Interviewer: A helix glutamate, with isoleucines nearby, marks this site on a TNase-like domain-containing protein from a Dehalococcoidia bacterium.

The target reads: METFKVRGIIDGNTLEVSPNWKLEDGTTGDLVQAIGYDAPKTGKRAIAIEQKLSIMLQNKTVHLVKHSGEQNGRLLCEVYFNGSNLADYLKEYREHSNTPMDEPQEQDGF

The starting nanobody reads: DVQLVESGGGLVQPGGSLRLSCAASESLSSVRTVAWYRQGPGEQRELVAVINSGGSTDYADSVKGRFTISRDNAKNMVYLLMSNLRPEDTAVYYCNRLSNPPWGQGTQVTVSS

Folding the sequences together gives this model.
Amino acid sequence: METFKVRGIIDGNTLEVSPNWKLEDGTTGDLVQAIGYDAPKTGKRAIAIEQKLSIMLQNKTVHLVKHSGEQNGRLLCEVYFNGSNLADYLKEYREHSNTPMDEPQEQDGF
Amino acid sequence: DVQLVESGGGLVQPGGSLRLSCAASESLSSVRTVAWYRQGPGEQRELVAVINSGGSTDYADSVKGRFTISRDNAKNMVYLLMSNLRPEDTAVYYCNRLSNPPWGQGTQVTVSS
């Protein structure tokens, strides 16, 4: 369950994986939404990111870490490839998960 | 696994038009980006056109204004409408998900008098 094969790139944040992930309550699915960044979904930059992710991940193995639950059929989690968070490959699209002002105790979406 | 099968190739005269079809084995409405590639004799395969799940498209510079990619999710089809064809468009055309070997058999397009 920790390791999945990428079957397809749906958009800059969404991967199709195999086998299906499964939650403790029996919910299953094959879509994963990577957290930690927010890629564009329309326009030429969206296509460029989908191309980059396809070259990098298609038919490769990823690790899903620290899921935040399921939303709209998608498992929200951090996605690791070759030991690096997918957000680190897409640094220009990183989200800031800051708590207000109190940065020393800040919990990024991890 | 979605299988994609190309069809619609043939012999066409310069300046002519041809529509290629890409049939999917299961629903394309499940948010797949699909691309057309081509490979001419002795050439490397090149990306020609892309359509993503949201309907955004992009094209190689060599075909902009002449080729149109479209999708019909209800029929599980992606199309490449090629207009104003030139001899240099002669190639085997492949449809696939982005950068996803193995490749299908392709469909031959030959532009010749």

How should we read what follows?

Designer: That glutamate is the target's Glu50. All structures and changes in binding here are computed, not measured. Numbering runs sequentially along each chain, with no antibody scheme, and every mutation is in the nanobody.

Interviewer: What about lysine in place of Ser30 with aspartate in place of Ser99?

Designer: Ser30, in CDR1, has no stable contact; Ser99, in CDR3, rests against the target's Ser54. The mutant is expected to be a much weaker binder than the start. It has no reliable pose, and either mutation could be responsible.

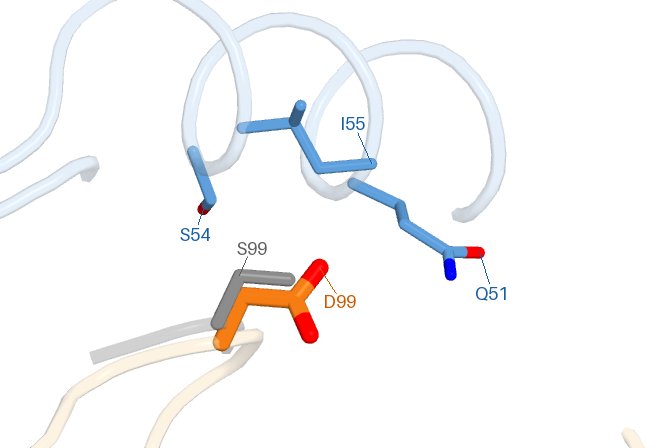
Aspartate in place of Ser99 near Gln51, Ser54 and Ile55, with the old side chain gray, the new orange and target residues blue. In every panel, a dashed line is a polar contact in that particular model; a bond that most other predictions lack is treated as absent in the text.

Interviewer: Phenylalanine in place of Ser30 and lysine in place of Ser56?

Designer: Ser30 is free, while Ser56, in CDR2, hydrogen-bonds to the target's Gly43 backbone. We expect a far weaker binder. Its placement is uncertain, but lysine may fit poorly near the target's Lys44.

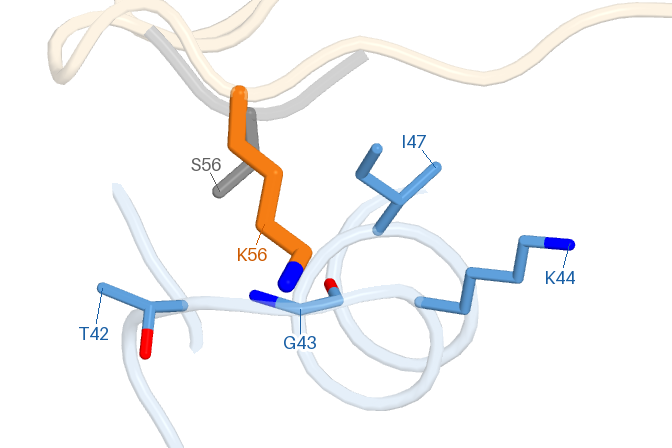
Lysine in place of Ser56, laid onto the earlier pose, near target Gly43 and Lys44.

Interviewer: Leucine in place of both Val31 and Ser56?

Designer: Val31 lies against the target's Ile10, and Ser56 holds that backbone bond. Again, a much weaker binder is expected. No dependable pose emerges, though leucine cannot replace serine's hydrogen-bonding hydroxyl.

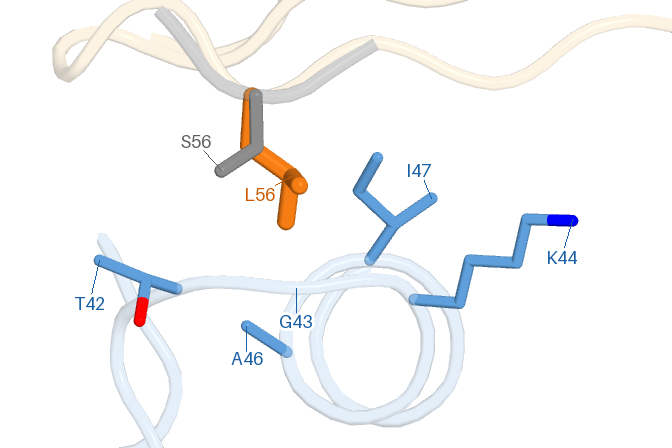
Leucine in place of Ser56, laid onto the earlier pose, near target Gly43, Lys44 and Ile47.

Interviewer: Phenylalanine in place of Leu98 and serine in place of Asn100?

Designer: In CDR3, Leu98 packs against the target's Glu50 and Gln51, and Asn100 hydrogen-bonds to its Gln58. This mutant is expected to be a weaker binder. Without a trustworthy pose, a crowding ring and a lost bond are both plausible causes.

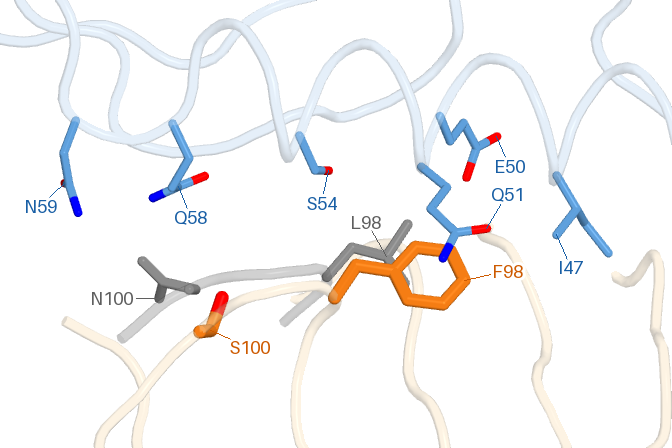
Phenylalanine in place of Leu98 and serine in place of Asn100, near target Glu50, Gln51 and Gln58.

Interviewer: Asparagine in place of Arg97?

Designer: Arg97, also in CDR3, forms a salt bridge with the target's Glu16. Expect a far weaker binder. The pose is unresolved; the starting design may depend on that charge pair.

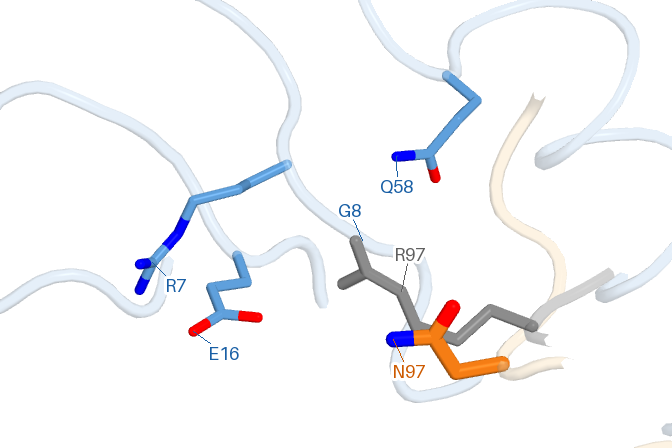
Asparagine in place of Arg97, near target Arg7 and Glu16.

Interviewer: Threonine in place of Ser30 and aspartate in place of Val50?

Designer: Ser30 has no regular partner; Val50, in CDR2, sits against the target's Ile47. The pair is expected to make a much weaker binder. No convincing pose appears, but burying a charge against isoleucine would probably be costly.

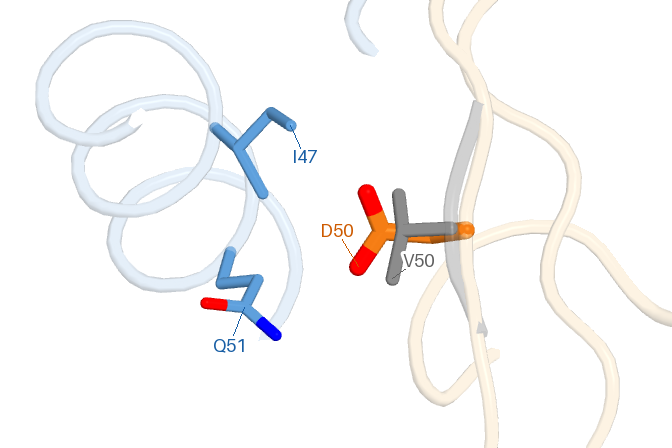
Aspartate in place of Val50, laid onto the earlier pose, near target Ile47 and Gln51.

Interviewer: Proline in place of Thr33?

Designer: Thr33, in CDR1, hydrogen-bonds to the target's Glu50. The mutant is expected to be a much stronger binder and becomes the running best. Pro33 packs against both Ile10 and Glu50, and the nanobody's Asn52 gains packing on Glu50. The compact ring probably fills this space and steadies the loop, outweighing the lost bond.

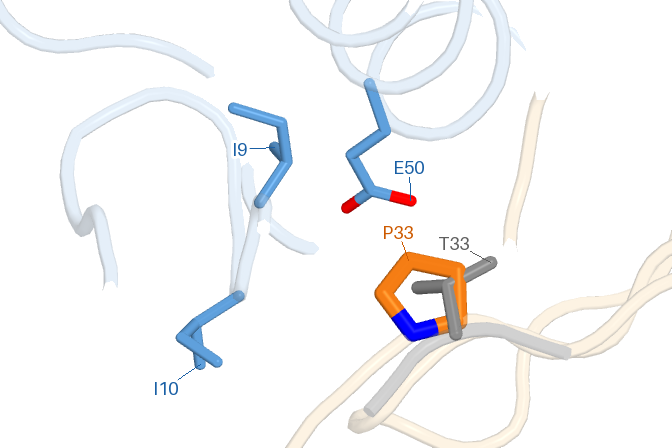
Proline in place of Thr33, near target Ile9, Ile10 and Glu50.

Interviewer: On that background, leucine in place of Val31 and glutamate in place of Asp58?

Designer: Val31 now only grazes the target's Ile10. Asp58 packs against the target's Lys44 and Ile47, forming a salt bridge with the lysine. We expect an equally good binder, so the running best stays. Leu31 packs on Ile10, and Glu58 keeps the packing without the bridge. The nanobody's Lys64 no longer sits near the like-charged Lys44, and Asn100 leaves the target's Gln58. Gains and losses may cancel.

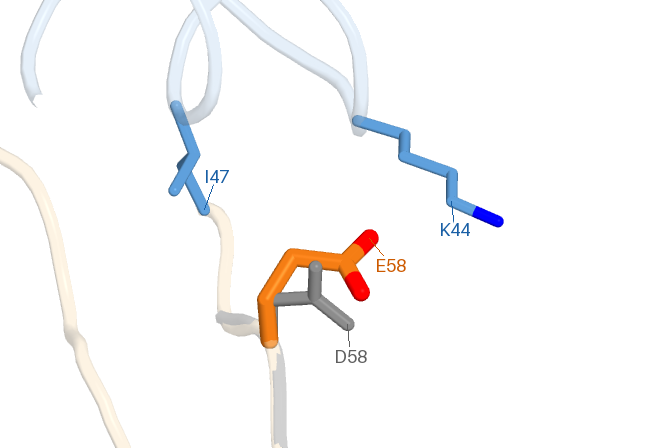
Glutamate in place of Asp58, near target Lys44 and Ile47.

Interviewer: Tyrosine in place of Ser53?

Designer: Ser53, in CDR2, hydrogen-bonds to the target's Ile10 backbone. A weaker binder is expected. Tyrosine finds no lasting contact, and Ser56 loses its packing on the target's Thr42. The ring is probably too large for this close approach.

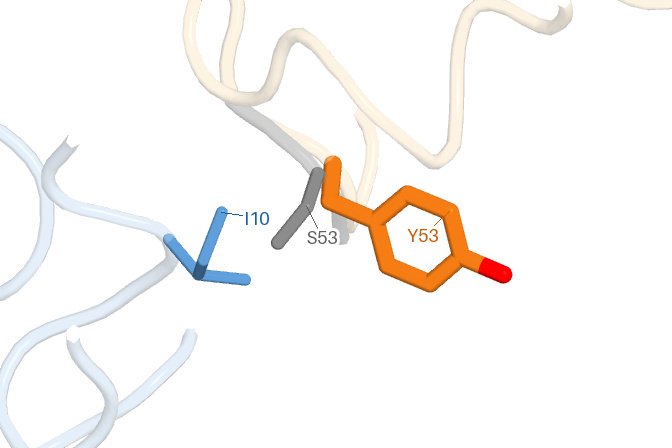
Tyrosine in place of Ser53, near target Ile10.

Interviewer: Leucine in place of Pro33 and glutamate in place of Asp58?

Designer: Pro33 contacts the target's Ile10 and Glu50; Asp58 contacts its Lys44 and Ile47. This is expected to be a far weaker binder. There is no reliable pose, but Glu58 was tolerated alongside Leu31, so suspicion falls on replacing proline.

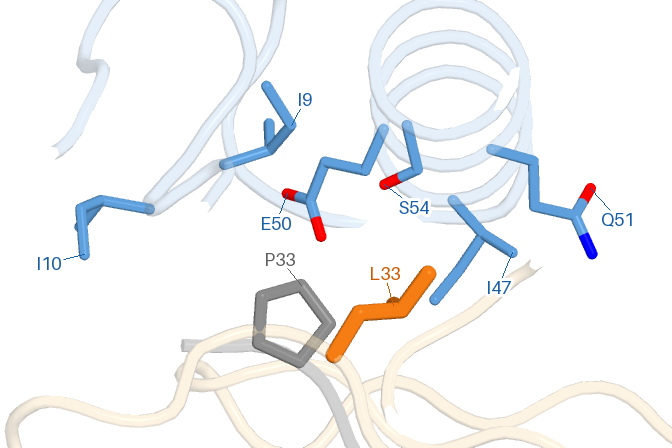
Leucine in place of Pro33, near target Ile10, Ile47 and Glu50.

Interviewer: Isoleucine in place of Val31?

Designer: Val31 just brushes the target's Ile10. The mutant is expected to be about as strong a binder, and is not kept. Isoleucine also only brushes Ile10, while Ser99 and Asn100 lose packing on the target's Ile55 and Gln58. Extra bulk here seems to add little.

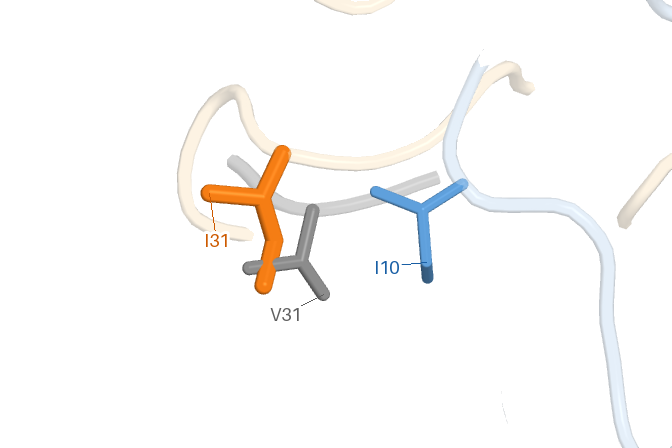
Isoleucine in place of Val31, near target Ile10.

Interviewer: Isoleucine in place of Arg32?

Designer: Arg32, in CDR1, lies along the target's Ile10 and forms a salt bridge with its Glu16. We expect a weaker binder. Isoleucine scarcely reaches Ile9 and Ile10, and the nanobody's Asp58, Arg97 and Ser99 lose contacts too. Arginine's length and charge probably help seat the interface.

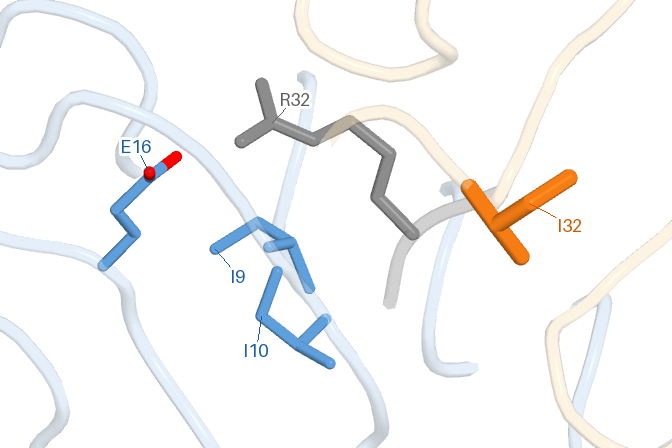
Isoleucine in place of Arg32, near target Ile9, Ile10 and Glu16.

Interviewer: Lysine in place of Ser30 and tyrosine in place of Arg97?

Designer: Ser30 still lacks a partner, and Arg97 here hydrogen-bonds to the target's Arg7 backbone. Expected to be a stronger binder, this mutant becomes the running best. Lys30 packs against the target's Glu16 and Leu31 and forms salt bridges with its Glu16 and Asp30; Tyr97 makes no stable contact. The bridges are a plausible reason, though neither mutation is isolated. Context may matter: before Pro33, both Lys30 with Asp99 and replacing Arg97 with asparagine fared badly.

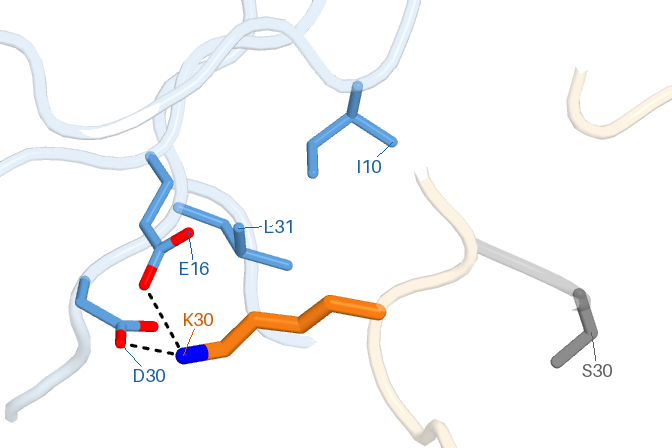
Lysine in place of Ser30, with the old binder laid onto the new pose, near target Glu16, Asp30 and Leu31.

Interviewer: From there, serine in place of Lys30 and glycine in place of Ser56?

Designer: Lys30 holds those bridges; Ser56 packs against the target's Thr42 and Gly43 and bonds to the Gly43 backbone. The expectation is a much weaker binder. Ser30 contacts only Ile10, Gly56 hardly reaches Ile47, and Asp58 loses its Ile47 packing. Both sets of lost polar contacts may contribute.

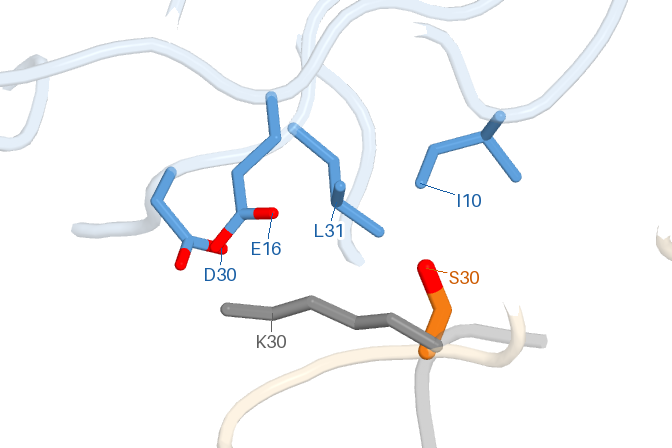
Serine in place of Lys30, near target Ile10, Glu16 and Asp30.

Interviewer: Phenylalanine in place of Pro33 and alanine in place of Val50?

Designer: Pro33 rests on the target's Ile10 and Glu50, and Val50 on its Ile47. Together they are expected to give a far weaker binder. The pose is uncertain; phenylalanine may crowd one spot while alanine underfills the other.

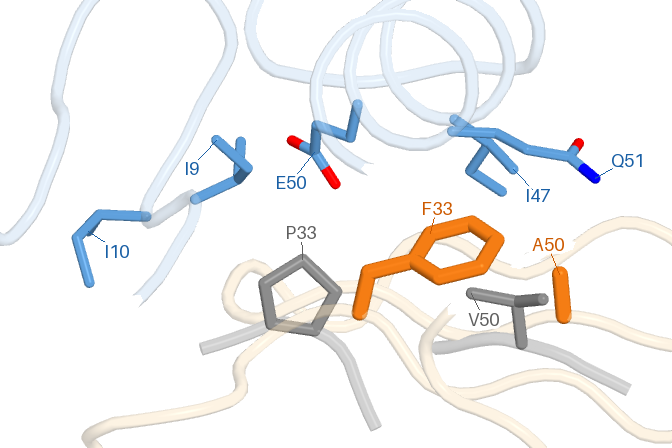
Phenylalanine in place of Pro33 and alanine in place of Val50, near target Ile10, Ile47 and Glu50.

Interviewer: Serine in place of both Lys30 and Pro33?

Designer: Lys30 pairs with the target's Glu16 and Asp30, and Pro33 packs on its Ile10 and Glu50. A much weaker binder is expected. Ser30 has no steady partner, Ser33 hydrogen-bonds to Glu50 as threonine did, and Asn52 loses its packing there. That bond apparently cannot repay the combined losses.

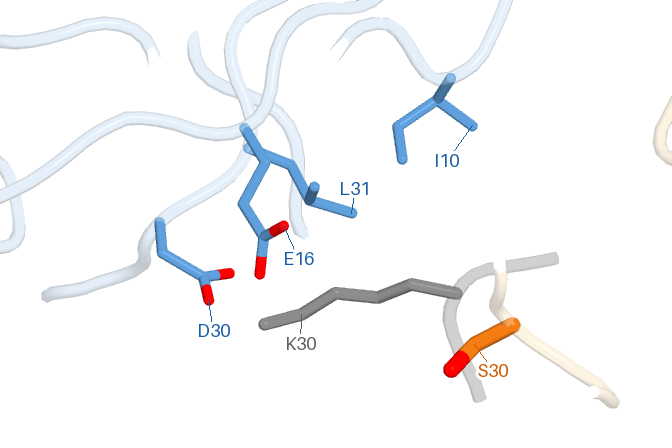
Serine in place of Lys30, near target Glu16, Asp30 and Leu31.

Interviewer: Asparagine in place of Pro33 and lysine in place of Asp58?

Designer: Pro33 supplies that same packing, while Asp58 touches the target's Ile47 and pairs with its Lys44. This mutant, too, is expected to be a far weaker binder. It lacks a credible pose; losing the ring and facing Lys44 with another positive charge could both hurt.

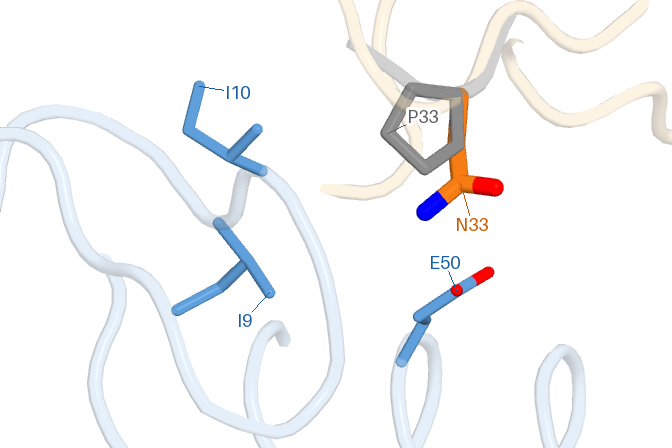
Asparagine in place of Pro33, laid onto the earlier pose, near target Ile10 and Glu50.

Interviewer: Serine in place of Leu98?

Designer: Leu98 lies against the target's Glu50 and Gln51. We expect a weaker binder. Serine only skims the target's Ser54, and Ser99 loses its packing there. Leucine probably covers this stretch of helix in a way serine cannot.

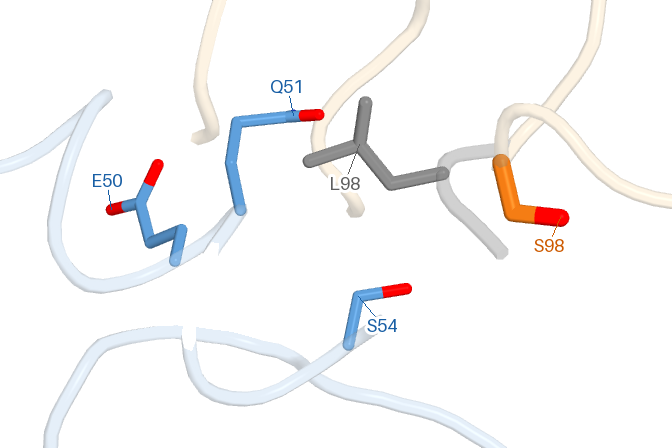
Serine in place of Leu98, near target Glu50, Gln51 and Ser54.

Interviewer: Which design is best overall?

Designer: The one carrying Lys30, Pro33 and Tyr97. It has a confidently predicted interface and is expected to be a much stronger binder than the start.

Its sequence is: DVQLVESGGGLVQPGGSLRLSCAASESLSKVRPVAWYRQGPGEQRELVAVINSGGSTDYADSVKGRFTISRDNAKNMVYLLMSNLRPEDTAVYYCNYLSNPPWGQGTQVTVSS

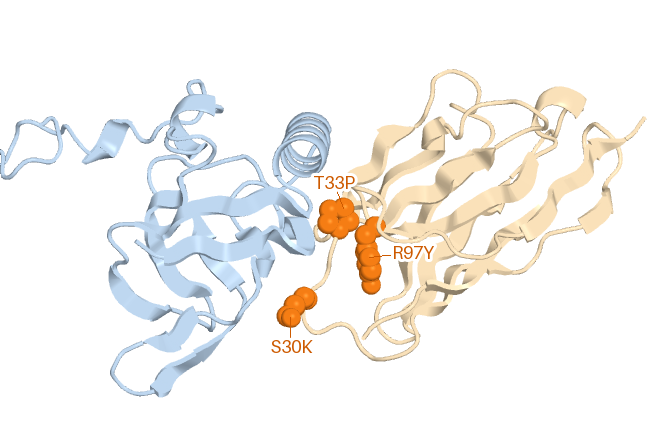
The whole final complex, with the target pale blue, the binder pale orange and side chains differing from the start as orange spheres.

Interviewer: What does this target want from a binder?

Designer: The predictions most clearly favor proline at nanobody position 33, packed against the target's Ile10 and Glu50, with Asn52 also bonding to Glu50. They favor arginine at 32 along Ile10, a small hydroxyl side chain at 53, and leucine at 98 against the helix.

On evidence from paired mutations, they also favor lysine at 30 for the target's Glu16 and Asp30, valine at 50 against Ile47, serine at 56 for the Gly43 backbone, and an acid at 58 facing Lys44. Position 31 tolerates modest hydrophobic changes, and Arg97 appears replaceable once Lys30 and Pro33 are present.

They argue against replacing Pro33, adding bulk at 53 or shrinking Leu98 and, less certainly, against changing Ser56, putting a charge at 50 or setting a positive side chain opposite the target's Lys44.